# Changing a nanobody against a Pseudoalteromonas DUF2799 protein

The target is a DUF2799 domain-containing protein from Pseudoalteromonas. The binder, a 126-residue nanobody, sits against several target helices and an adjoining loop. Every structure and binding outcome here comes from prediction, and none is measured.

Target sequence: MRYPIILLTLFLSACSSTETFITAEQCGTQNWKKLGYSSAMKGESIRIFDQVKKICNSQQAALAQPIFVDGYSDGLIEYCTFDNGFKIGESGLTSDSICPLELRKEFLAGYRQAKLIRDQTLAEMEREKRMRESMPNSANTPRSGNGN

Starting nanobody: QVQLQESGGGLVQAGGSLRLSCAASGSDLEEYSVGWYRQAPGKEREFVAGINVLDATLYADSVKGRFTISRDNAKNTVYLQMNSLKPEDTAVYYCAVRSFPLSRYYLGREDLYDYWGQGTQVTVSS

Here is the predicted structure of the unmutated complex.
Amino acid sequence: MRYPIILLTLFLSACSSTETFITAEQCGTQNWKKLGYSSAMKGESIRIFDQVKKICNSQQAALAQPIFVDGYSDGLIEYCTFDNGFKIGESGLTSDSICPLELRKEFLAGYRQAKLIRDQTLAEMEREKRMRESMPNSANTPRSGNGN
Amino acid sequence: QVQLQESGGGLVQAGGSLRLSCAASGSDLEEYSVGWYRQAPGKEREFVAGINVLDATLYADSVKGRFTISRDNAKNTVYLQMNSLKPEDTAVYYCAVRSFPLSRYYLGREDLYDYWGQGTQVTVSS
């Protein structure tokens, strides 16, 4: 009897609710520096600011942009670190790096190290699973066999 | 590493126009703040125009209304359109880039630019 081999196709659940980046009511009251900072800390592209251009009038967007960019740049300093690269790599997420060139090496070093550790751990878990499944007295083996 | 190549310089009569190009290889210019600088003989290098990653622009007072900076991401190129040229615009023109985002108010800070082109000569005869 053969155990069923489950091909694990993890769909990374992309079912997060879509939320509006900002609302029209926020155009006059938003803390643009804090929003820029938090956008970088979430790994969002700086181009997320294009939504401000669509939602707010041109004068509001023009006044907001330099403040948003300053906050975003502050966020990049904290986001683009070895430690955060490691955190991202541990989670199994892919990196679409937003890091500027001068910070990119440190971020990628952390990311690659964590990914290597994670990949090695998964490979060991799979090897141990195969060894348990091949043993004659596996508690999960049906008597005929199978596989099934 | 980004590598920058300026082109479009040359000799032109006063009142004429030139368009300078800054083309990049090794990286996408759309991710960069780009500045144009110029250096005339016997003078220090000075800011001319800049464009940030969100297309906000800054111009030196001496060129406002005559020069226009623009970006063509499909060609990976930034342009400096120079109209109504004067003999005082005679200089070597350099493009420079910063991968770290700059607000428009920092586009004139020469010390913030990481990579520089070799320069292209612009000569405006009277």
């Amino acid at each position: 009897m053969r155990y069923p081999i489950i091909l694990l196709t993890l769909f990374l659940s992309a079912c997060s609710s879509t939320e509006t980046f900002i609302t029209a009511e926020q155009c006059g009251t938003q803390n643009w520096k804090k929003l820029g900072y938090s956008s970088a800390m979430k790994g969002e592209s700086i181009r997320i600011f294009d939504q401000v251009k669509k939602i707010c009038n041109s004068q509001q967007a023009a006044l907001a942009q330099p403040i948003f960019v300053d906050g975003y740049s502050d966020g990049l300093i904290e986001y683009c670190t070895f430690d955060n690269g490691f955190k991202i790599g541990e989670s199994g997420l892919t990196s679409d790096s937003i890091c500027p060139l001068e910070l990119r090496k440190e971020f990628l070093a952390g990311y690659r190290q964590a990914k290597l550790i994670r990949d090695q751990t998964l490979a060991e878990m799979e090897r141990e699973k195969r060894m348990r499944e091949s043993m004659p007295n596996s508690a999960n083996t049906p008597r005929s066999g199978n596989g099934n | 590493q980004v590598q920058l190549q300026e082109s479009g310089g040359g000799l032109v009569q006063a009142g004429g126009s030139l368009r300078l190009s800054c083309a990049a290889s090794g990286s996408d210019l759309e991710e960069y703040s780009v500045g144009w600088y110029r250096q005339a003989p016997g003078k220090e290098r000075e800011f001319v125009a800049g464009i940030n990653v969100l297309d906000a622009t800054l111009y030196a007072d001496s060129v406002k209304g005559r020069f226009t900076i623009s970006r063509d991401n499909a060609k990976n190129t930034v342009y400096l359109q120079m109209n109504s040229l004067k003999p005082e615009d005679t200089a070597v023109y350099y493009c420079a880039v910063r991968s770290f985002p700059l607000s428009r108010y920092y586009l004139g800070r020469e010390d913030l630019y990481d990579y520089w082109g070799q320069g292209t000569q612009v000569t405006v005869s009277s």

Numbering is sequential along each chain, with no antibody scheme. The nanobody's CDR2 lies near target I46, R47 and Q65, while CDR3 reaches from the helix at P66–I77 to the loop at P100–L103. Changes always name binder residues, and each variant is compared with the best design so far, called the reference.

## CDR2 and the middle of CDR3

Applied to the starting nanobody, N52D is predicted to benefit binding. N52 hydrogen-bonds to target Q65, whereas D52 only grazes it. Meanwhile, binder S99 trades its hydrogen bond with the target's L101 backbone for one with E102. These contacts don't clearly explain the gain, but N52D becomes the reference.

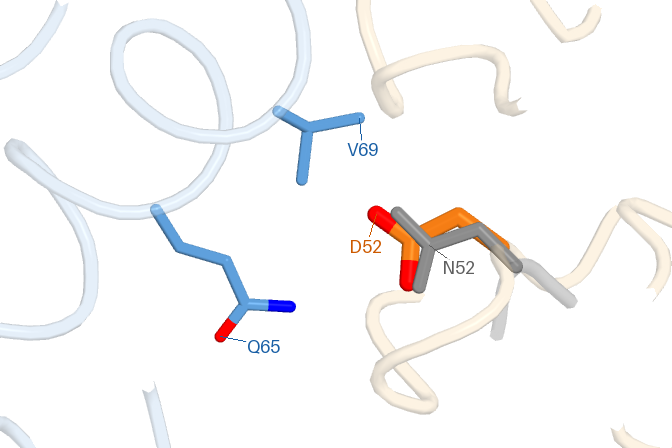
N52D near target Q65 and V69, with the old side chain gray, the new one orange and target residues blue. The close-ups each come from a single predicted structure, whose polar contacts are dashed; the discussion ignores those that don't recur across predictions.

For S103M, predicted binding is far lower. S103 rests against target P66 and V69 and hydrogen-bonds to D70; with methionine, the complex has no reliable pose. The longer side chain lacks a hydroxyl and probably crowds the helix, so serine stays.

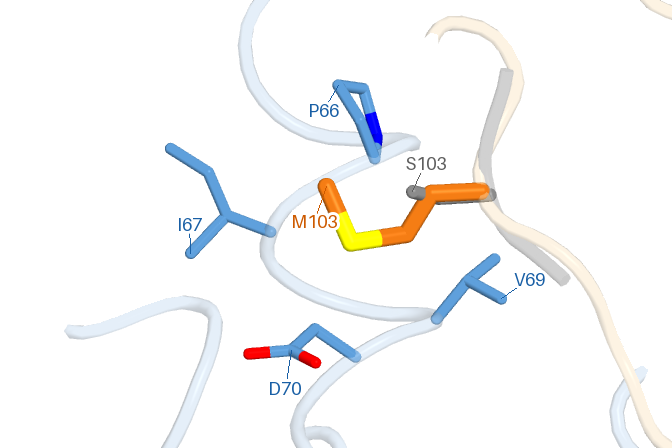
S103M beside target P66, I67, V69 and D70.

The G108R variant is predicted to be neither appreciably stronger nor weaker. Neither residue keeps steady contact with the target, which likely explains the tolerance. Binder S99 regains its bond to the target's L101 backbone, but the reference is unchanged.

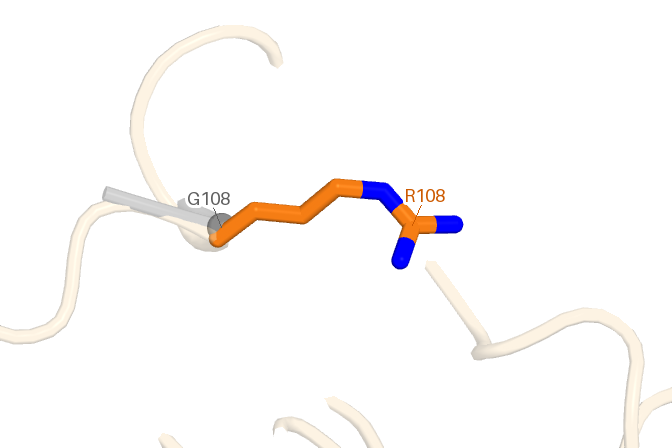
G108R, with no target residue close enough to draw.

## The helical face and its surroundings

Following E30Y+F100I+P101D, predicted affinity drops sharply. In the reference, E30 just brushes target R47, while F100 nestles among target S73, L76, I77, P100 and L103. Binder P101 lies against target I46 and L76, with a backbone hydrogen bond to S73. The variant can't be placed with confidence and is dropped. Shrinking the aromatic and putting a charge against nonpolar residues are both plausible costs.

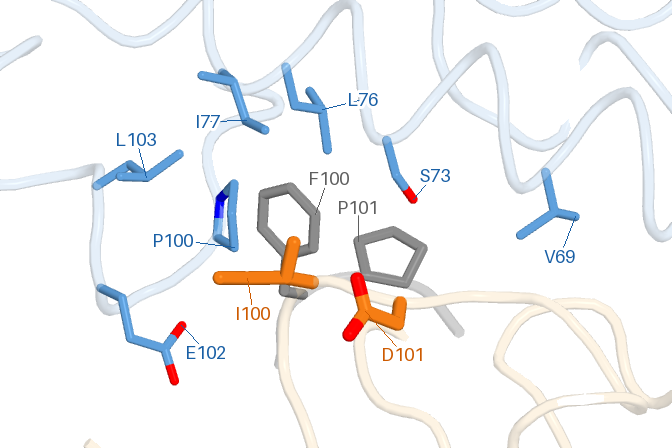
F100I and P101D laid onto the earlier pose, near target S73, L76, I77, P100 and L103.

With P101Y+S103R, the modelled interaction is severely undermined. No dependable pose replaces the proline's contacts with target I46 and L76 or the serine's bond to D70. Arginine could in principle pair with D70, but both new side chains may be too large here. Neither is kept.

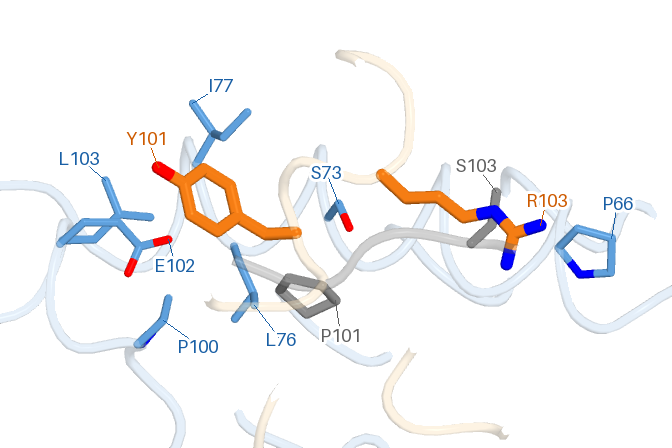
P101Y and S103R near target P66, S73, L76 and I77.

If the binder takes on V53S+L54S+S99Y, its engagement will likely be badly impaired. V53 touches target I46, and L54 fits among I46, R47, F49 and Q65; both also make backbone hydrogen bonds. S99 bonds to target E102. The variant has no convincing pose and is set aside. Two serines remove much of CDR2's nonpolar surface, a plausible cause, though the tyrosine's effect can't be separated.

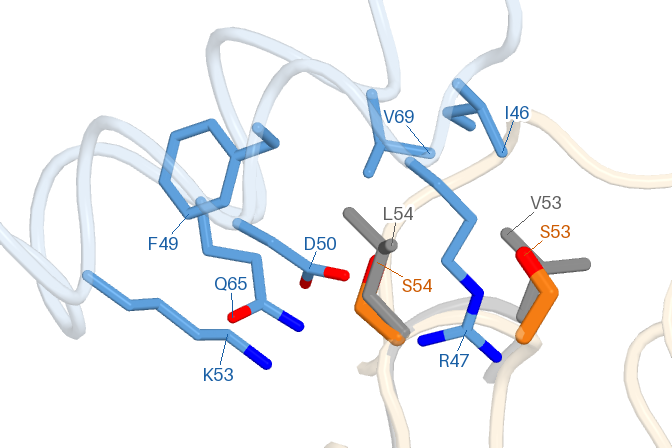
V53S and L54S laid onto the earlier pose, by target I46, R47, F49 and Q65.

## The CDR3 flanks and the target loop

L102R+R104V+Y115W is predicted to help binding. Binder position 102 barely reaches the target helix as either leucine or arginine, and valine at binder 104 gives up arginine's contact with target P66. W115 lies on target L101 as the tyrosine did, perhaps covering it better with its larger ring. Binder S99 gains a bond to the L101 backbone, and S103 loses touch with target V69. No single change can take the credit, and all three carry forward.

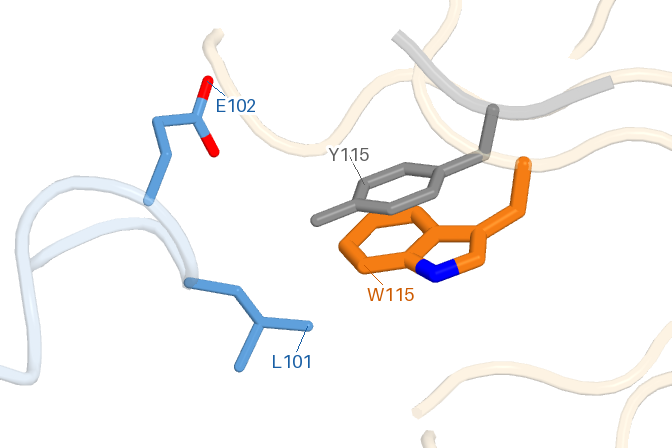
Y115W beside target L101 and E102.

For E30L+F100D, computed binding is much lower. D100 hydrogen-bonds to target S73 but gives up phenylalanine's packing against target I77, P100 and L103. L30 loses the backbone bond to target R47, and binder P101 loses its own to S73. A polar contact seems a poor trade for covering this nonpolar patch, and the reference stands.

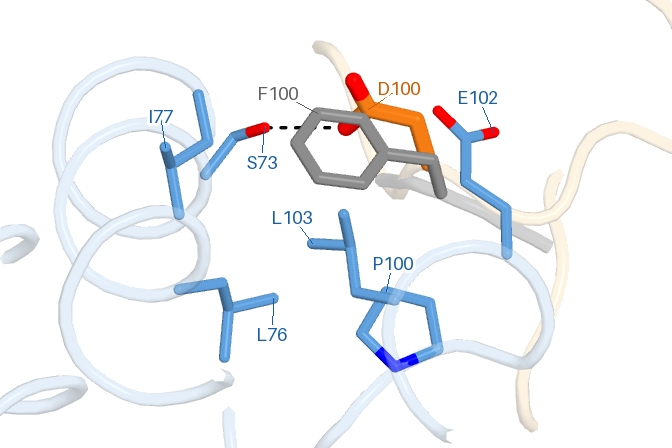
F100D among target S73, L76, I77, P100 and L103.

The L54Q+Y105P variant is predicted to be a far weaker binder and is discarded. L54 normally touches target I46, R47, F49 and Q65, and Y105 rests on P66; the variant yields no trustworthy pose. Glutamine makes the CDR2 contact polar, while proline removes an aromatic ring and constrains CDR3. Either could be responsible.

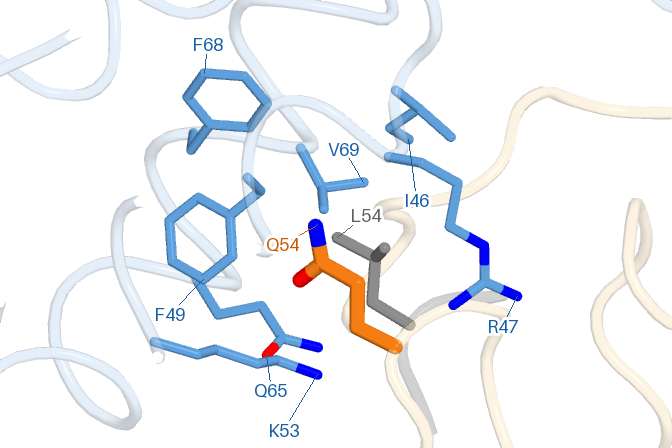
L54Q laid onto the earlier pose, near target I46, R47, F49, K53 and Q65.

After S99T+Y106F, predicted affinity decreases. T99 keeps the hydrogen bond to target E102 but rests against L101 instead of bonding to its backbone, and binder W115 loses contact with L101. Position 106 only skims target D70 either way. Threonine's branched side chain may disturb the fit around L101, though it isn't tested alone. Both changes are dropped.

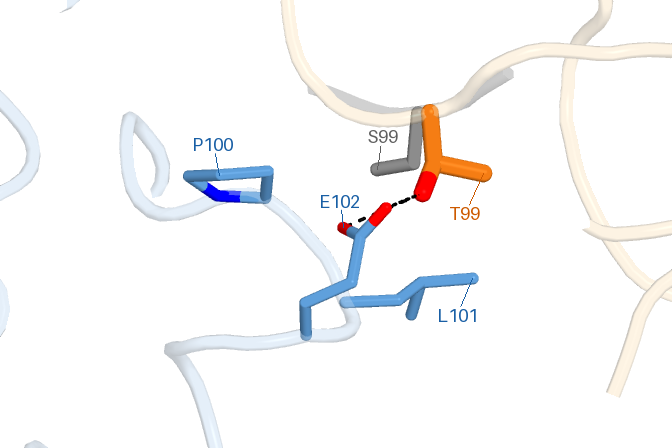
S99T beside target P100, L101 and E102.

With Y32W+F100N, the predicted interaction is greatly weakened. W32 loses the tyrosine's contact with target L101, and N100 exchanges the phenylalanine's packing for a hydrogen bond to target S73. Binder R102 gains a salt bridge to target D74, apparently too little to compensate. Asparagine is neutral, so missing nonpolar bulk may matter here even without an added charge. The reference holds.

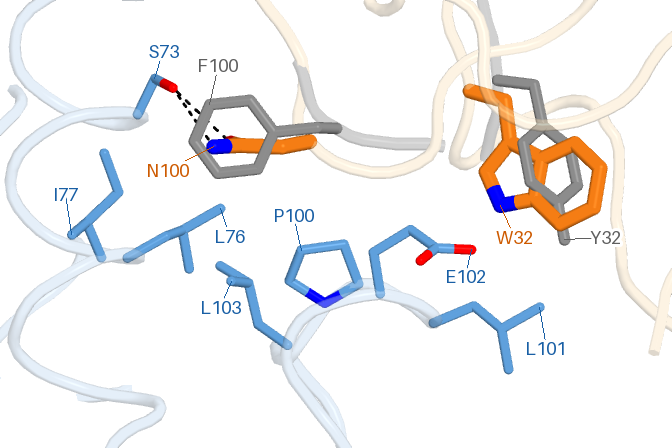
F100N and Y32W near target S73, I77, P100, L101 and L103.

If the binder takes on S99Y+D114T, its engagement will likely be enhanced. D114 sits close to target E102, pairing like charges, whereas T114 touches and hydrogen-bonds to it. Y99 replaces serine's bond to the target's L101 backbone with packing against that leucine, and bonds to E102 through its own backbone. Binder E30 gains contact with target L101 and a salt bridge to target R104, and binder E31 meets R47, although V53 loses its packing on I46.

Relieved repulsion and better coverage of L101 could both contribute, and the pair becomes the reference. Tyrosine's fit here also suggests that the CDR2 serines were the trouble in V53S+L54S+S99Y, although the background differs.

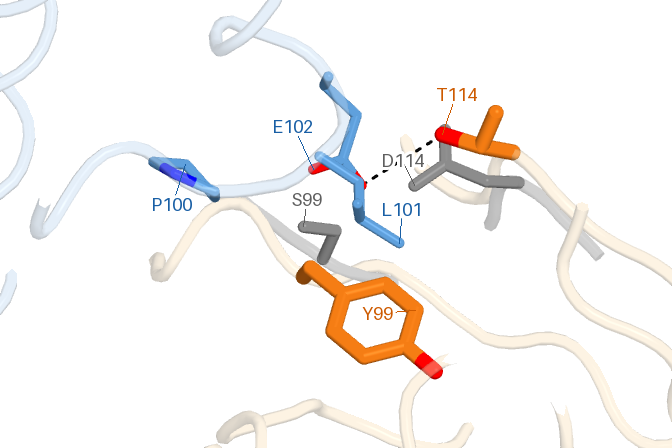
S99Y and D114T beside target P100, L101 and E102.

## Along the helices and across the CDRs

Applied to this reference, S103Y is predicted to be highly detrimental. Serine fits against target P66 and V69 and bonds to D70 through both backbone and side chain. With tyrosine, no pose is well supported. Its hydroxyl sits much farther out, so size is again the likely problem, and serine remains.

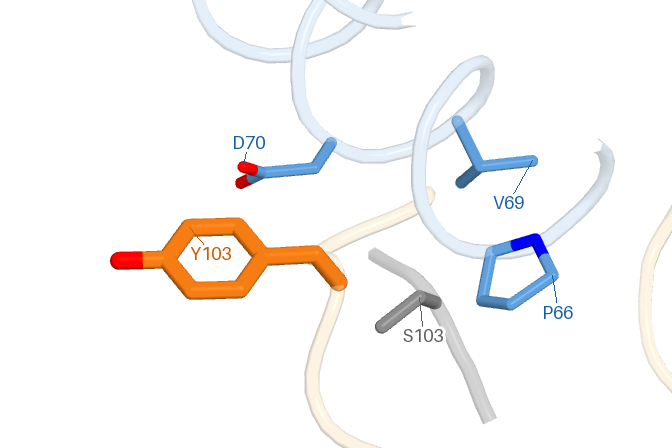
S103Y beside target P66, V69 and D70.

For D52V+D55I, predicted binding is far lower, and no reliable pose emerges. D52 hardly reaches target Q65, and D55 has no steady target contact, so direct contacts don't explain the loss. The aspartates may help shape the CDR2 turn that presents L54, and both stay.

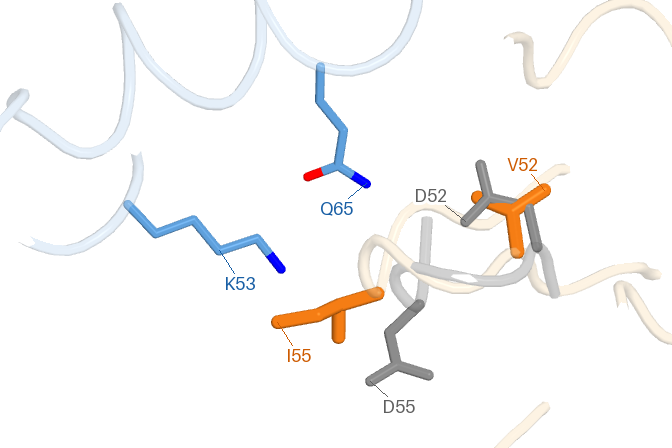
D52V and D55I laid onto the earlier pose, near target K53 and Q65.

The R98Y+Y99S+R102F variant is predicted to bind much more weakly. Y98 loses arginine's slight contact with target E102, and F102, like R102, only grazes the helix. S99 bonds to target E102 but gives up the tyrosine's packing on L101. The contacts of binder E30 and E31 disappear too, despite a new salt bridge from binder D55 to target R47. This fits a useful role for Y99, though swapping two arginines for aromatics may also matter. The variant is dropped.

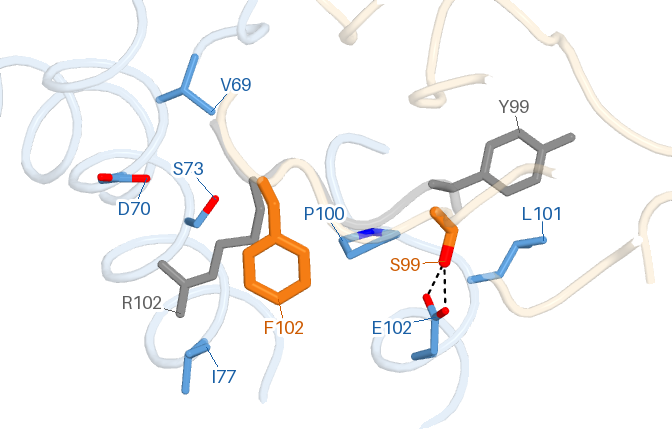
Y99S and R102F near target V69, S73, L101 and E102.

Following V53Y+R102D+S103T, predicted affinity falls steeply, and the nanobody adopts a different pose. Y53 leaves target R47 for target S97, R104 and L108. D102 forms a salt bridge with target R47, while T103 leaves the helix at P66–D70 for target S45 and D96. These contacts belong to another arrangement, so they say little about each change's fit at the original site. None is kept.

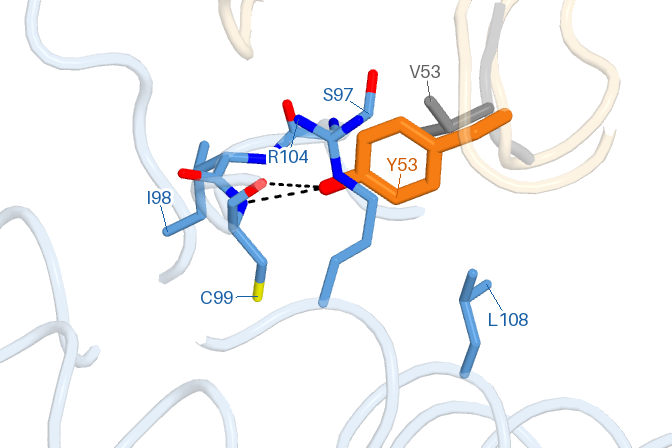
V53Y with the old binder laid onto the new pose, near target S97, I98, C99, R104 and L108.

## The whole interface

The best design carries N52D+S99Y+L102R+R104V+D114T+Y115W. It is predicted to bind far better than the start, with a confidently modelled interface.

Final nanobody: QVQLQESGGGLVQAGGSLRLSCAASGSDLEEYSVGWYRQAPGKEREFVAGIDVLDATLYADSVKGRFTISRDNAKNTVYLQMNSLKPEDTAVYYCAVRYFPRSVYYLGREDLYTWWGQGTQVTVSS

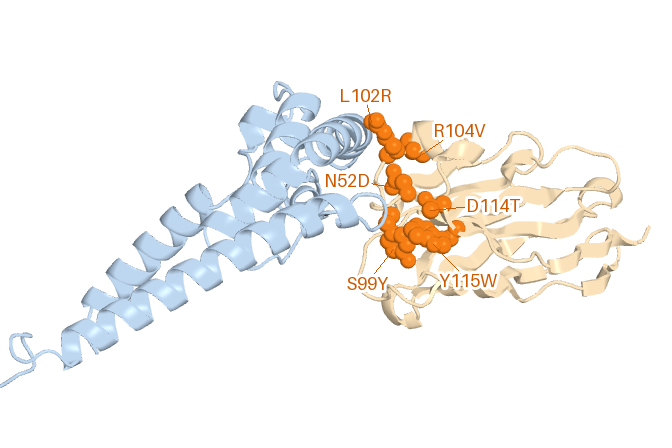
The final complex, with the target pale blue, the binder pale orange and side chains that differ from the start as orange spheres.

The predictions favor nonpolar side chains at the center: binder L54 against target I46 and F49, F100 against target L76, I77, P100 and L103, and a compact P101 against target I46, Y72 and L76. Binder 103 appears to need serine's small size and hydroxyl beside target D70.

At the target loop, they favor aromatics at binder 99 and 115 covering L101, and a neutral hydrogen-bonding residue at 114 facing E102. Binder E30 adds a salt bridge to target R104.

They argue against polar replacements at binder 54 or 100, bulk at 101 or 103, an acid at 114, and replacing both CDR2 aspartates with nonpolar residues. The evidence against bulk at 103 is the firmest, since the other lessons come from changes made in combination.